Target, a DUF952 domain-containing protein: MPAPSVLPEFVYKIVDSAPPSPLPRVFPPSDLDKQDGFIHLSTGRQVPITAGLFFASHTTLWLIKIRLAALTAEPATGNMVKWDDPPNDNDGCPHLYGNFGAVEVDSVQEFERKTGCSAGGYGQDEEWKDVFAASKWLE

Starting minibinder: MSFIEIYKTEGEAAVEKAARRLGEKHPGDVEGFRREKKKQLAEAAKSRNYEDYMAVARVAKKILEEMEAQ

Modelled complex:
């Protein structure tokens, strides 16, 4: 799957527990990242899709906002971003062969979706796609 | 039977066999396999299970890369 014709400024790591604060120089890969041999990242457009498909049971998520250009700014790191087939999107999703940490990260944002009474009574629970659509931080 | 259904009933090795059979039926048809891979991944996403989705995706990617190298 080819990279987007216009590369995004930021890519995101979706996590289901609060990241360390302060962030370490090397953010620990998830079990899935270790199994696959790359760190799973998402573009801003892909975050709502991935969260809606695979994190629907979670009421709180954290996104780690990463400067894409910073990941490969120093060739000596050996970092490489490959673009692969995403779930339900036409642009490739970013797979980081290498590591990221505090140096490459712009910021971290916690997101919470409303459920039950917090979602306005009898209405359906808030969906991740709607939570992220309201965010100006998610680019 | 979709790759995700094969995975759930018979496991990753069975998905690999199915993907290889698909690739072998049309040797050199890399773009045809790529279109089928996209369809299978869309179906796998409906499971809403990231680990299962990635198991199907890894196998399909492996076969596609082998075809691209030929």
């Amino acid at each position: 799957m080819p990279a987007p014709s216009v590369l995004p400024e930021f890519v995101y790591k979706i996590v289901d527990s609060a990241p360390p604060s302060p962030l370490p120089r090397v953010f620990p890969p998830s079990d899935l990242d270790k199994q696959d041999g790359f760190i799973h990242l998402s573009t801003g457009r892909q975050v709502p899709i991935t969260a809606g498909l695979f994190f629907a049971s979670h009421t709180t998520l954290w996104l780690i906002k990463i400067r894409l250009a910073a990941l490969t700014a120093e060739p000596a790191t050996g970092n490489m971003v490959k673009w692969d087939d995403p779930p339900n999107d036409n642009d490739g999703c970013p797979h980081l062969y290498g590591n990221f940490g505090a140096v490459e990260v712009d910021s971290v944002q916690e997101f919470e979706r409303k459920t039950g009474c917090s979602a306005g009574g009898y209405g359906q629970d808030e969906e991740w796609k709607d939570v992220f659509a309201a965010s100006k931080w998610l680019e | 039977m979709s790759f995700i259904e094969i995975y759930k009933t018979e496991g990753e090795a069975a998905v690999e066999k199915a993907a290889r059979r698909l690739g072998e039926k049309h040797p050199g048809d890399v773009e045809g396999f790529r279109r089928e891979k996209k369809k299978q991944l869309a179906e796998a996403a409906k499971s809403r299970n990231y680990e299962d989705y990635m198991a199907v995706a890894r196998v399909a990617k492996k076969i596609l890369e082998e075809m691209e190298a030929q």

All structures here are computed, and every effect on binding is a prediction that no experiment has tested.

## Trial 1: A45D and R58Q

In the starting binder, our first reference, Ala45 on helix 3 grazes target Leu53, Phe54, Pro87 and Asn88, while Arg58 on helix 4 forms a salt bridge with target Asp36. Do A45D and R58Q together give better affinity?

No, predicted affinity is poorer, and no reliable bound arrangement emerges. The lost positive charge or an acid near nonpolar groups could be responsible.

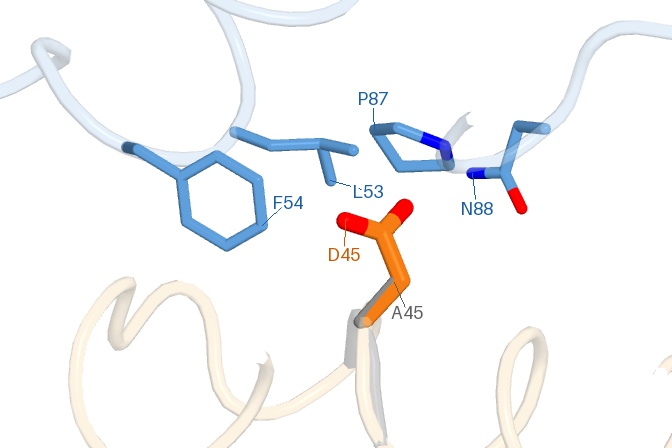
A45D overlaid on the reference pose, with the old side chain gray, the new one orange, and target Leu53, Phe54, Pro87 and Asn88 blue. Each close-up shows one of several predicted models, with close polar atoms joined by dashes; some don't hold up in repeat predictions, and the text doesn't count them.

## Trial 2: K37Q

Binder Lys37, on helix 3, pairs with target Asp85. Does K37Q damage the interface?

Yes, binding is predicted to suffer, and the binder's placement becomes uncertain. Glutamine is polar but neutral, so the charge probably matters.

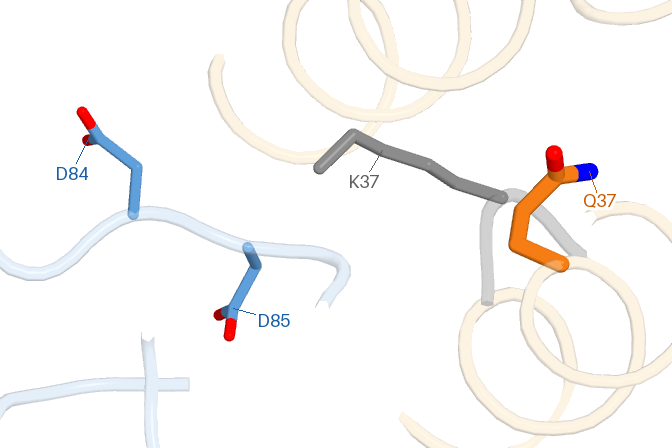
K37Q beside target Asp84 and Asp85.

## Trial 3: R48A and N49P

In the binder's loop, Arg48 rests against target Leu53 and Asn49 brushes target Phe54. Is the variant with R48A and N49P stronger or weaker than the reference?

Weaker, by prediction, with no dependable pose. Alanine may give up packing, or proline may distort the loop.

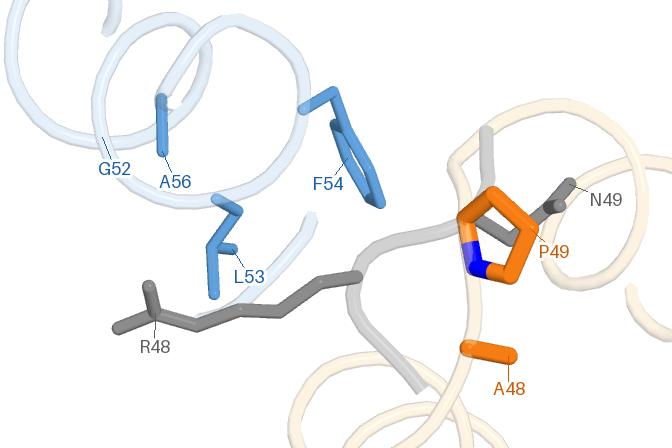
R48A and N49P overlaid on the reference pose, near target Gly52, Leu53 and Phe54.

## Trial 4: M54Q

Binder Met54, on helix 4, lies against target Leu32 and His40. Does M54Q make it bind better?

Yes, predicted binding rises greatly, and this becomes the reference. Gln54 keeps both partners. Binder Lys37 gains a salt bridge to target Asp84, Lys38 meets target Met1, and Arg48 hydrogen-bonds to the target's Leu53 backbone, though Tyr50 loses its hydrogen bond to target His40. An amide may suit this partly polar spot, or the benefit may come from those wider adjustments.

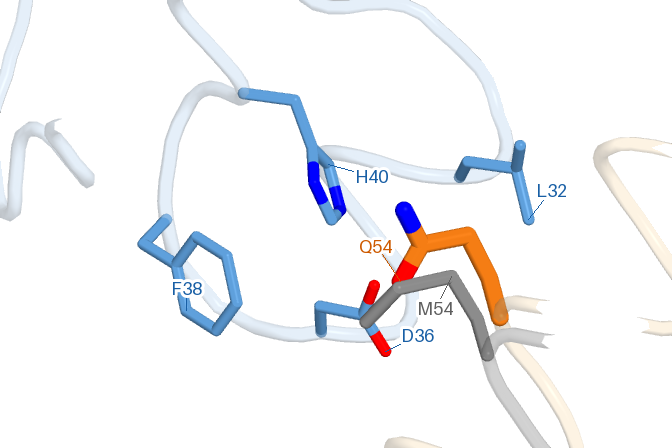
M54Q among target Leu32, Asp36, Phe38 and His40.

## Trial 5: R48V

Binder Arg48 now hydrogen-bonds to the backbone of target Gly52 and Leu53, and leans on the latter. Does R48V improve affinity over the reference?

No, predicted affinity is far poorer, and the docking is unresolved. The likely reason is that valine's short side chain cannot donate hydrogen bonds.

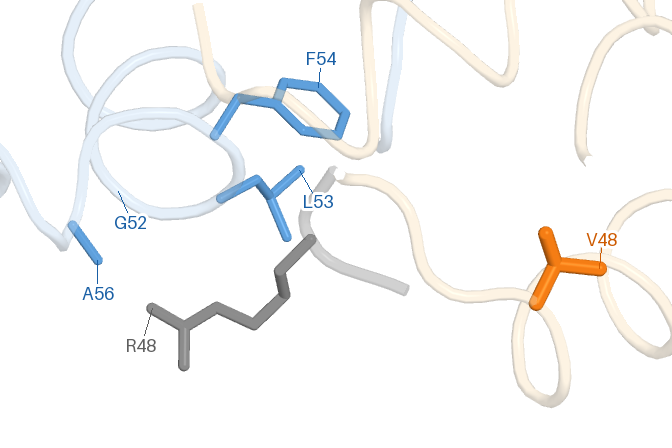
R48V overlaid on the reference pose, near target Gly52 and Leu53.

## Trial 6: L41F

Binder Leu41, on helix 3, only just reaches target Asp85. Would L41F harm the interface?

Yes, modelled binding suffers badly. Phe41 presses against that aspartate, and binder Lys38 loses touch with target Met1. A bulky ring may crowd the carboxylate without satisfying its charge.

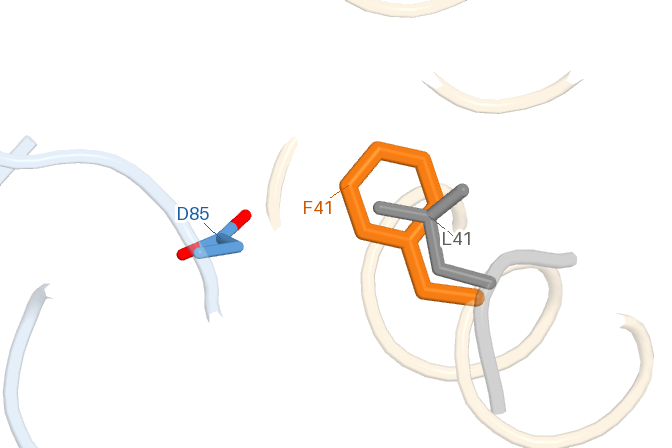
L41F beside target Asp85.

## Trial 7: Y50E and K61R

On binder helix 4, Tyr50 nestles against target Leu32, Phe54 and Phe55. Binder Lys61 packs and pairs with target Asp84 and hydrogen-bonds to target Tyr97. Do Y50E and K61R make a stronger or weaker binder?

Much weaker, the prediction says. Glu50 still touches target Leu32 and Phe54 but loses Phe55, while Arg61 bridges target Asp36 and Asp85 and lies on Phe38. Binder Arg48 loses its hydrogen bond to target Leu53. Putting a charge on a hydrophobic patch is a plausible cause, though neither swap is isolated.

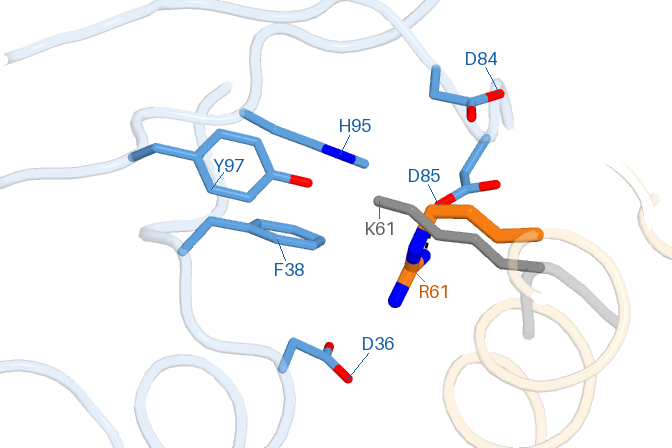
K61R among target Asp36, Phe38, Asp84, Asp85 and Tyr97.

## Trial 8: A42E and Y50E

Binder Ala42, on helix 3, skims target Asn88, and Tyr50 covers the target's hydrophobic patch. Do A42E and Y50E help binding?

No, it is predicted to be far worse, with no trustworthy pose. Losing the ring could hurt, as could adding acids near an aspartate-rich surface.

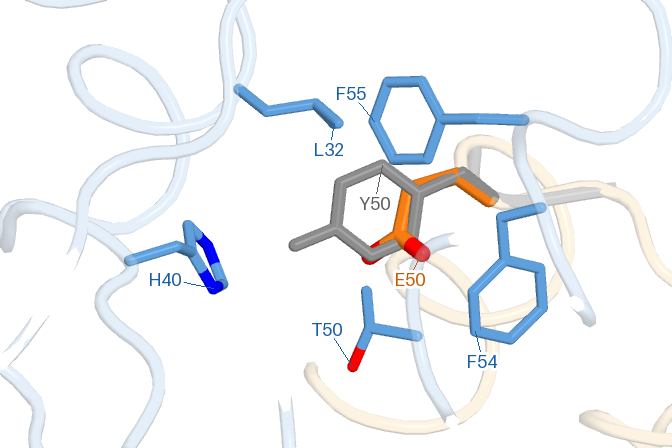
Y50E overlaid on the reference pose, near target Leu32, Phe54 and Phe55.

## Trial 9: E51D

Binder Glu51, on helix 4, sits against target Leu32. Does E51D give better affinity?

No, computed affinity is poorer. Asp51 scarcely reaches that leucine, although binder Lys37 gains packing against target Asp85. Since the charge is unchanged, length seems to matter.

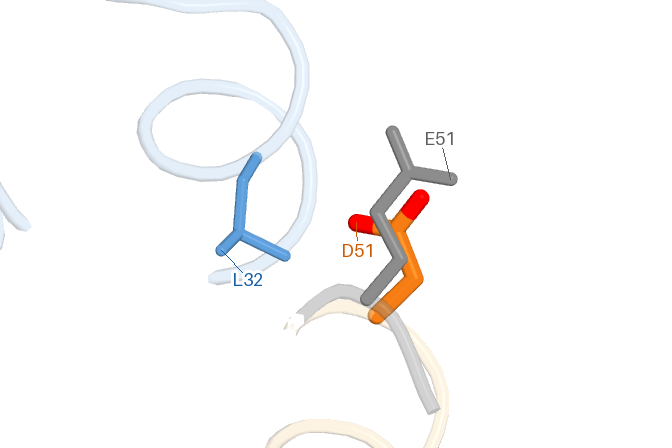
E51D beside target Leu32.

## Trial 10: T9L and Y50E

Binder Thr9, on helix 1, has no lasting target contact, whereas Tyr50 meets target Leu32, Phe54 and Phe55. Do T9L and Y50E damage the interface?

Yes, severely in the prediction, which cannot place the binder with confidence. Y50E has now fared badly with three different partners, which implicates it without proving the case.

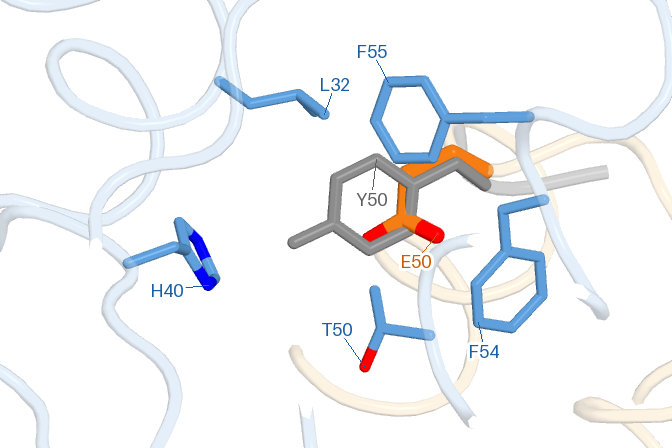
Y50E superimposed on the reference pose, with target Leu32, His40, Phe54 and Phe55.

## Trial 11: N49F and R58Y

Binder Asn49 lightly touches target Phe54, and Arg58 lies along target Gln35 while pairing with target Asp36. Is the variant with N49F and R58Y stronger or weaker?

Far weaker, as modelled, and its position is uncertain. Tyrosine cannot form the salt bridge, and phenylalanine might disturb the loop, so either could contribute.

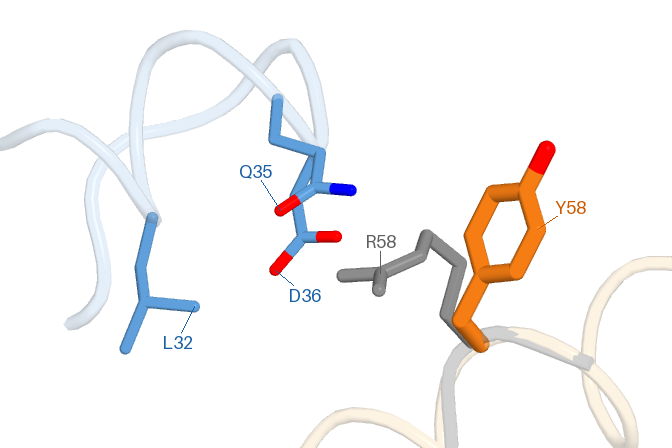
R58Y overlaid on the reference pose, near target Leu32, Gln35 and Asp36.

## Trial 12: R58E

R58E reverses the charge that binder Arg58 offers target Asp36. Does it bind better?

No, predicted binding is worse. Glu58 packs against target Asp36 and Phe38, and binder Gln54 gains a hydrogen bond to target His40. Repulsion from nearby target Asp36 and Asp84, along with the lost salt bridge, probably outweighs these contacts.

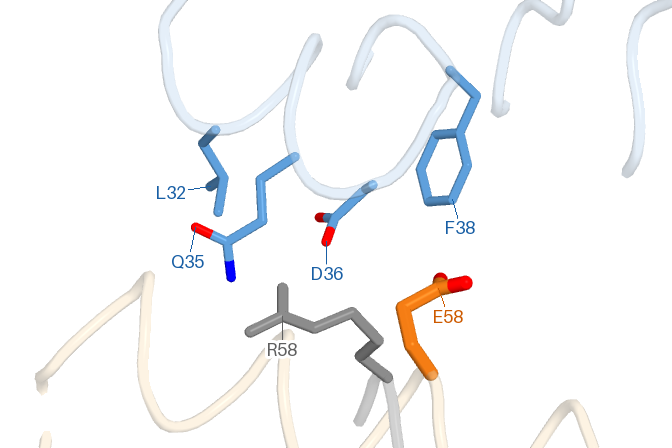
R58E among target Gln35, Asp36 and Phe38.

## Trial 13: R58D and K61L

Binder Arg58 and Lys61 pair with target Asp36 and Asp84, respectively. Do R58D and K61L raise affinity above the reference?

No, expected affinity falls sharply, and no convincing complex appears. Removing both positive charges presumably leaves this acidic region poorly matched.

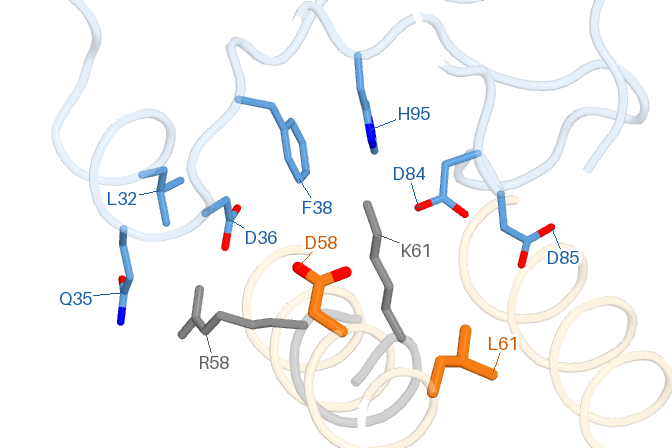
R58D and K61L overlaid on the reference pose, near target Asp36, Phe38, Asp84 and Asp85.

## Trial 14: R58P

Consider again binder Arg58, in contact with target Gln35 and Asp36. Would R58P hurt the interface?

Yes, predicted binding suffers greatly, leaving the pose in doubt. Proline forfeits the salt bridge and, lacking a backbone amide hydrogen, may also bend the helix.

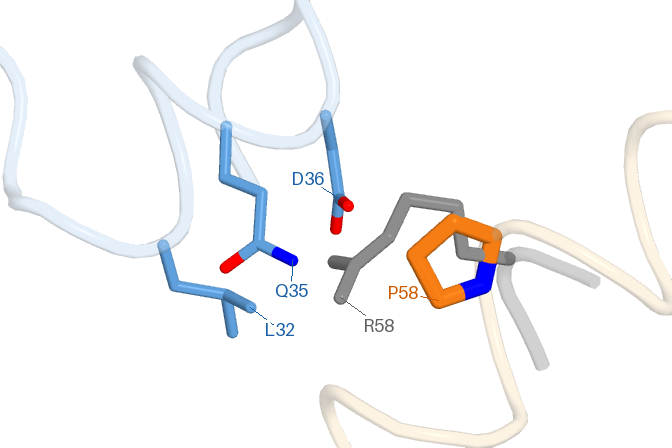
R58P beside target Leu32, Gln35 and Asp36.

## Trial 15: R48L

Binder Arg48 holds the target backbone at Gly52 and Leu53. Is the R48L variant stronger or weaker than the reference?

Much weaker, by prediction, with no settled placement. Leucine is longer than valine but just as nonpolar, suggesting that packing alone cannot replace arginine's reach and hydrogen bonds.

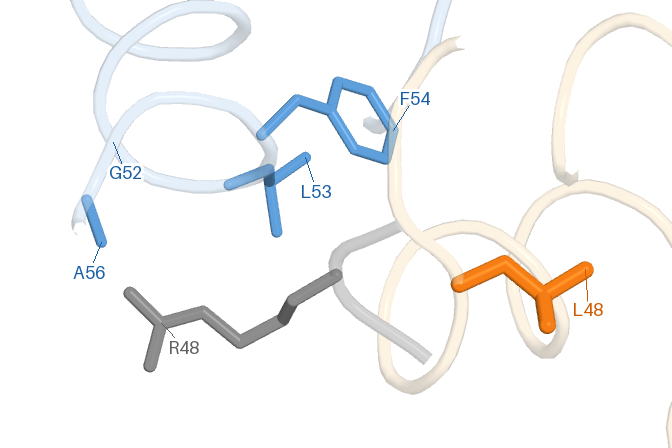
R48L overlaid on the reference pose, near target Gly52 and Leu53.

## Trial 16: E51L

Binder Glu51 rests on target Leu32. Does E51L make binding better?

No, modelled binding is far worse, and no reliable pose is found. Two leucines ought to be compatible, so the contacts do not explain this result.

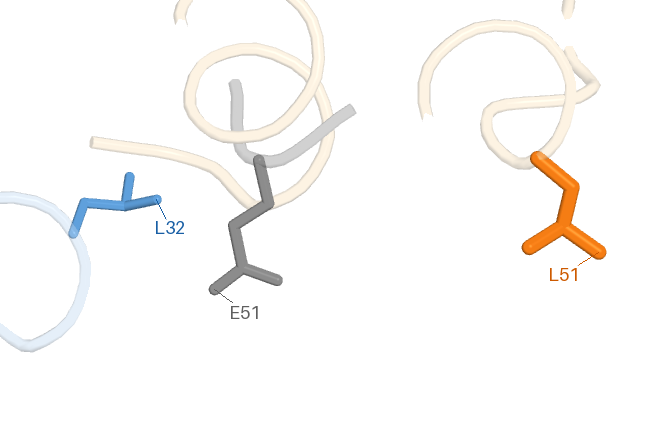
E51L overlaid on the reference pose, beside target Leu32.

## Trial 17: V59P and K61R

Binder Val59, on helix 4, makes no consistent target contact, while Lys61 engages target Asp84 and Tyr97. Do V59P and K61R give better affinity than the reference?

Yes, predicted affinity is far better, and both swaps are kept. Arg61 trades the lysine's partners for salt bridges to target Asp36 and Asp85 and packing against Phe38. Binder Lys38 hydrogen-bonds to target Asn90, Leu41 settles against target Asp85, and Tyr53 hydrogen-bonds to that aspartate's backbone. Arginine's broad charged head may suit the gap between two acids, while Pro59, still without a steady contact, may reshape the helix. Neither swap can take the credit alone.

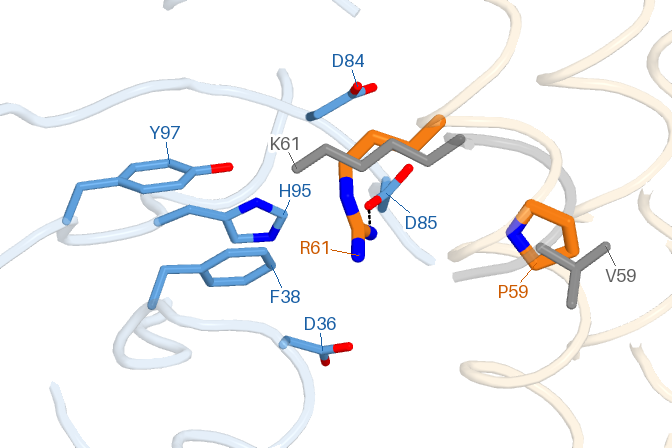
V59P and K61R with target Asp36, Phe38, Asp84, Asp85 and Tyr97.

## What the target wants

The best design carries M54Q, V59P and K61R, and is predicted to bind far better than the start, with a confidently modelled interface.

Its sequence: MSFIEIYKTEGEAAVEKAARRLGEKHPGDVEGFRREKKKQLAEAAKSRNYEDYQAVARPARKILEEMEAQ

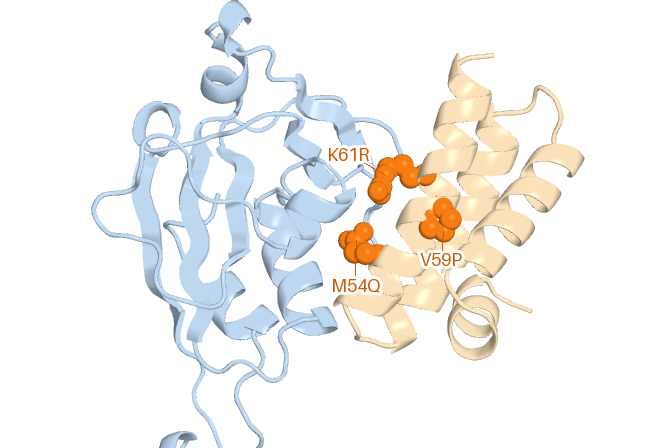
The final complex, with the target pale blue, the binder pale orange, and side chains that differ from the start as orange spheres.

The predictions favor positive side chains facing the target's aspartates: binder Lys37 toward Asp84 and Asp85, binder Arg58 toward Asp36, and binder Arg61, in the company of Pro59, between Asp36 and Asp85.

They also favor residues that combine packing with polar ends. Binder Tyr50 covers target Leu32 and Phe54. Binder Tyr53, never varied, lies on target Phe54 and Pro87 and hydrogen-bonds to nearby backbone. Binder Arg48 rests on target Leu53 and bonds to the backbone of target Gly52. At binder position 54, glutamine is preferred to methionine against target Leu32 and His40.

On the binder, the predictions argue against removing positive charge at 37 or 58, placing nonpolar residues at 48, enlarging Leu41 to phenylalanine, exchanging Glu51 for aspartate or leucine, and probably putting an acid at 50.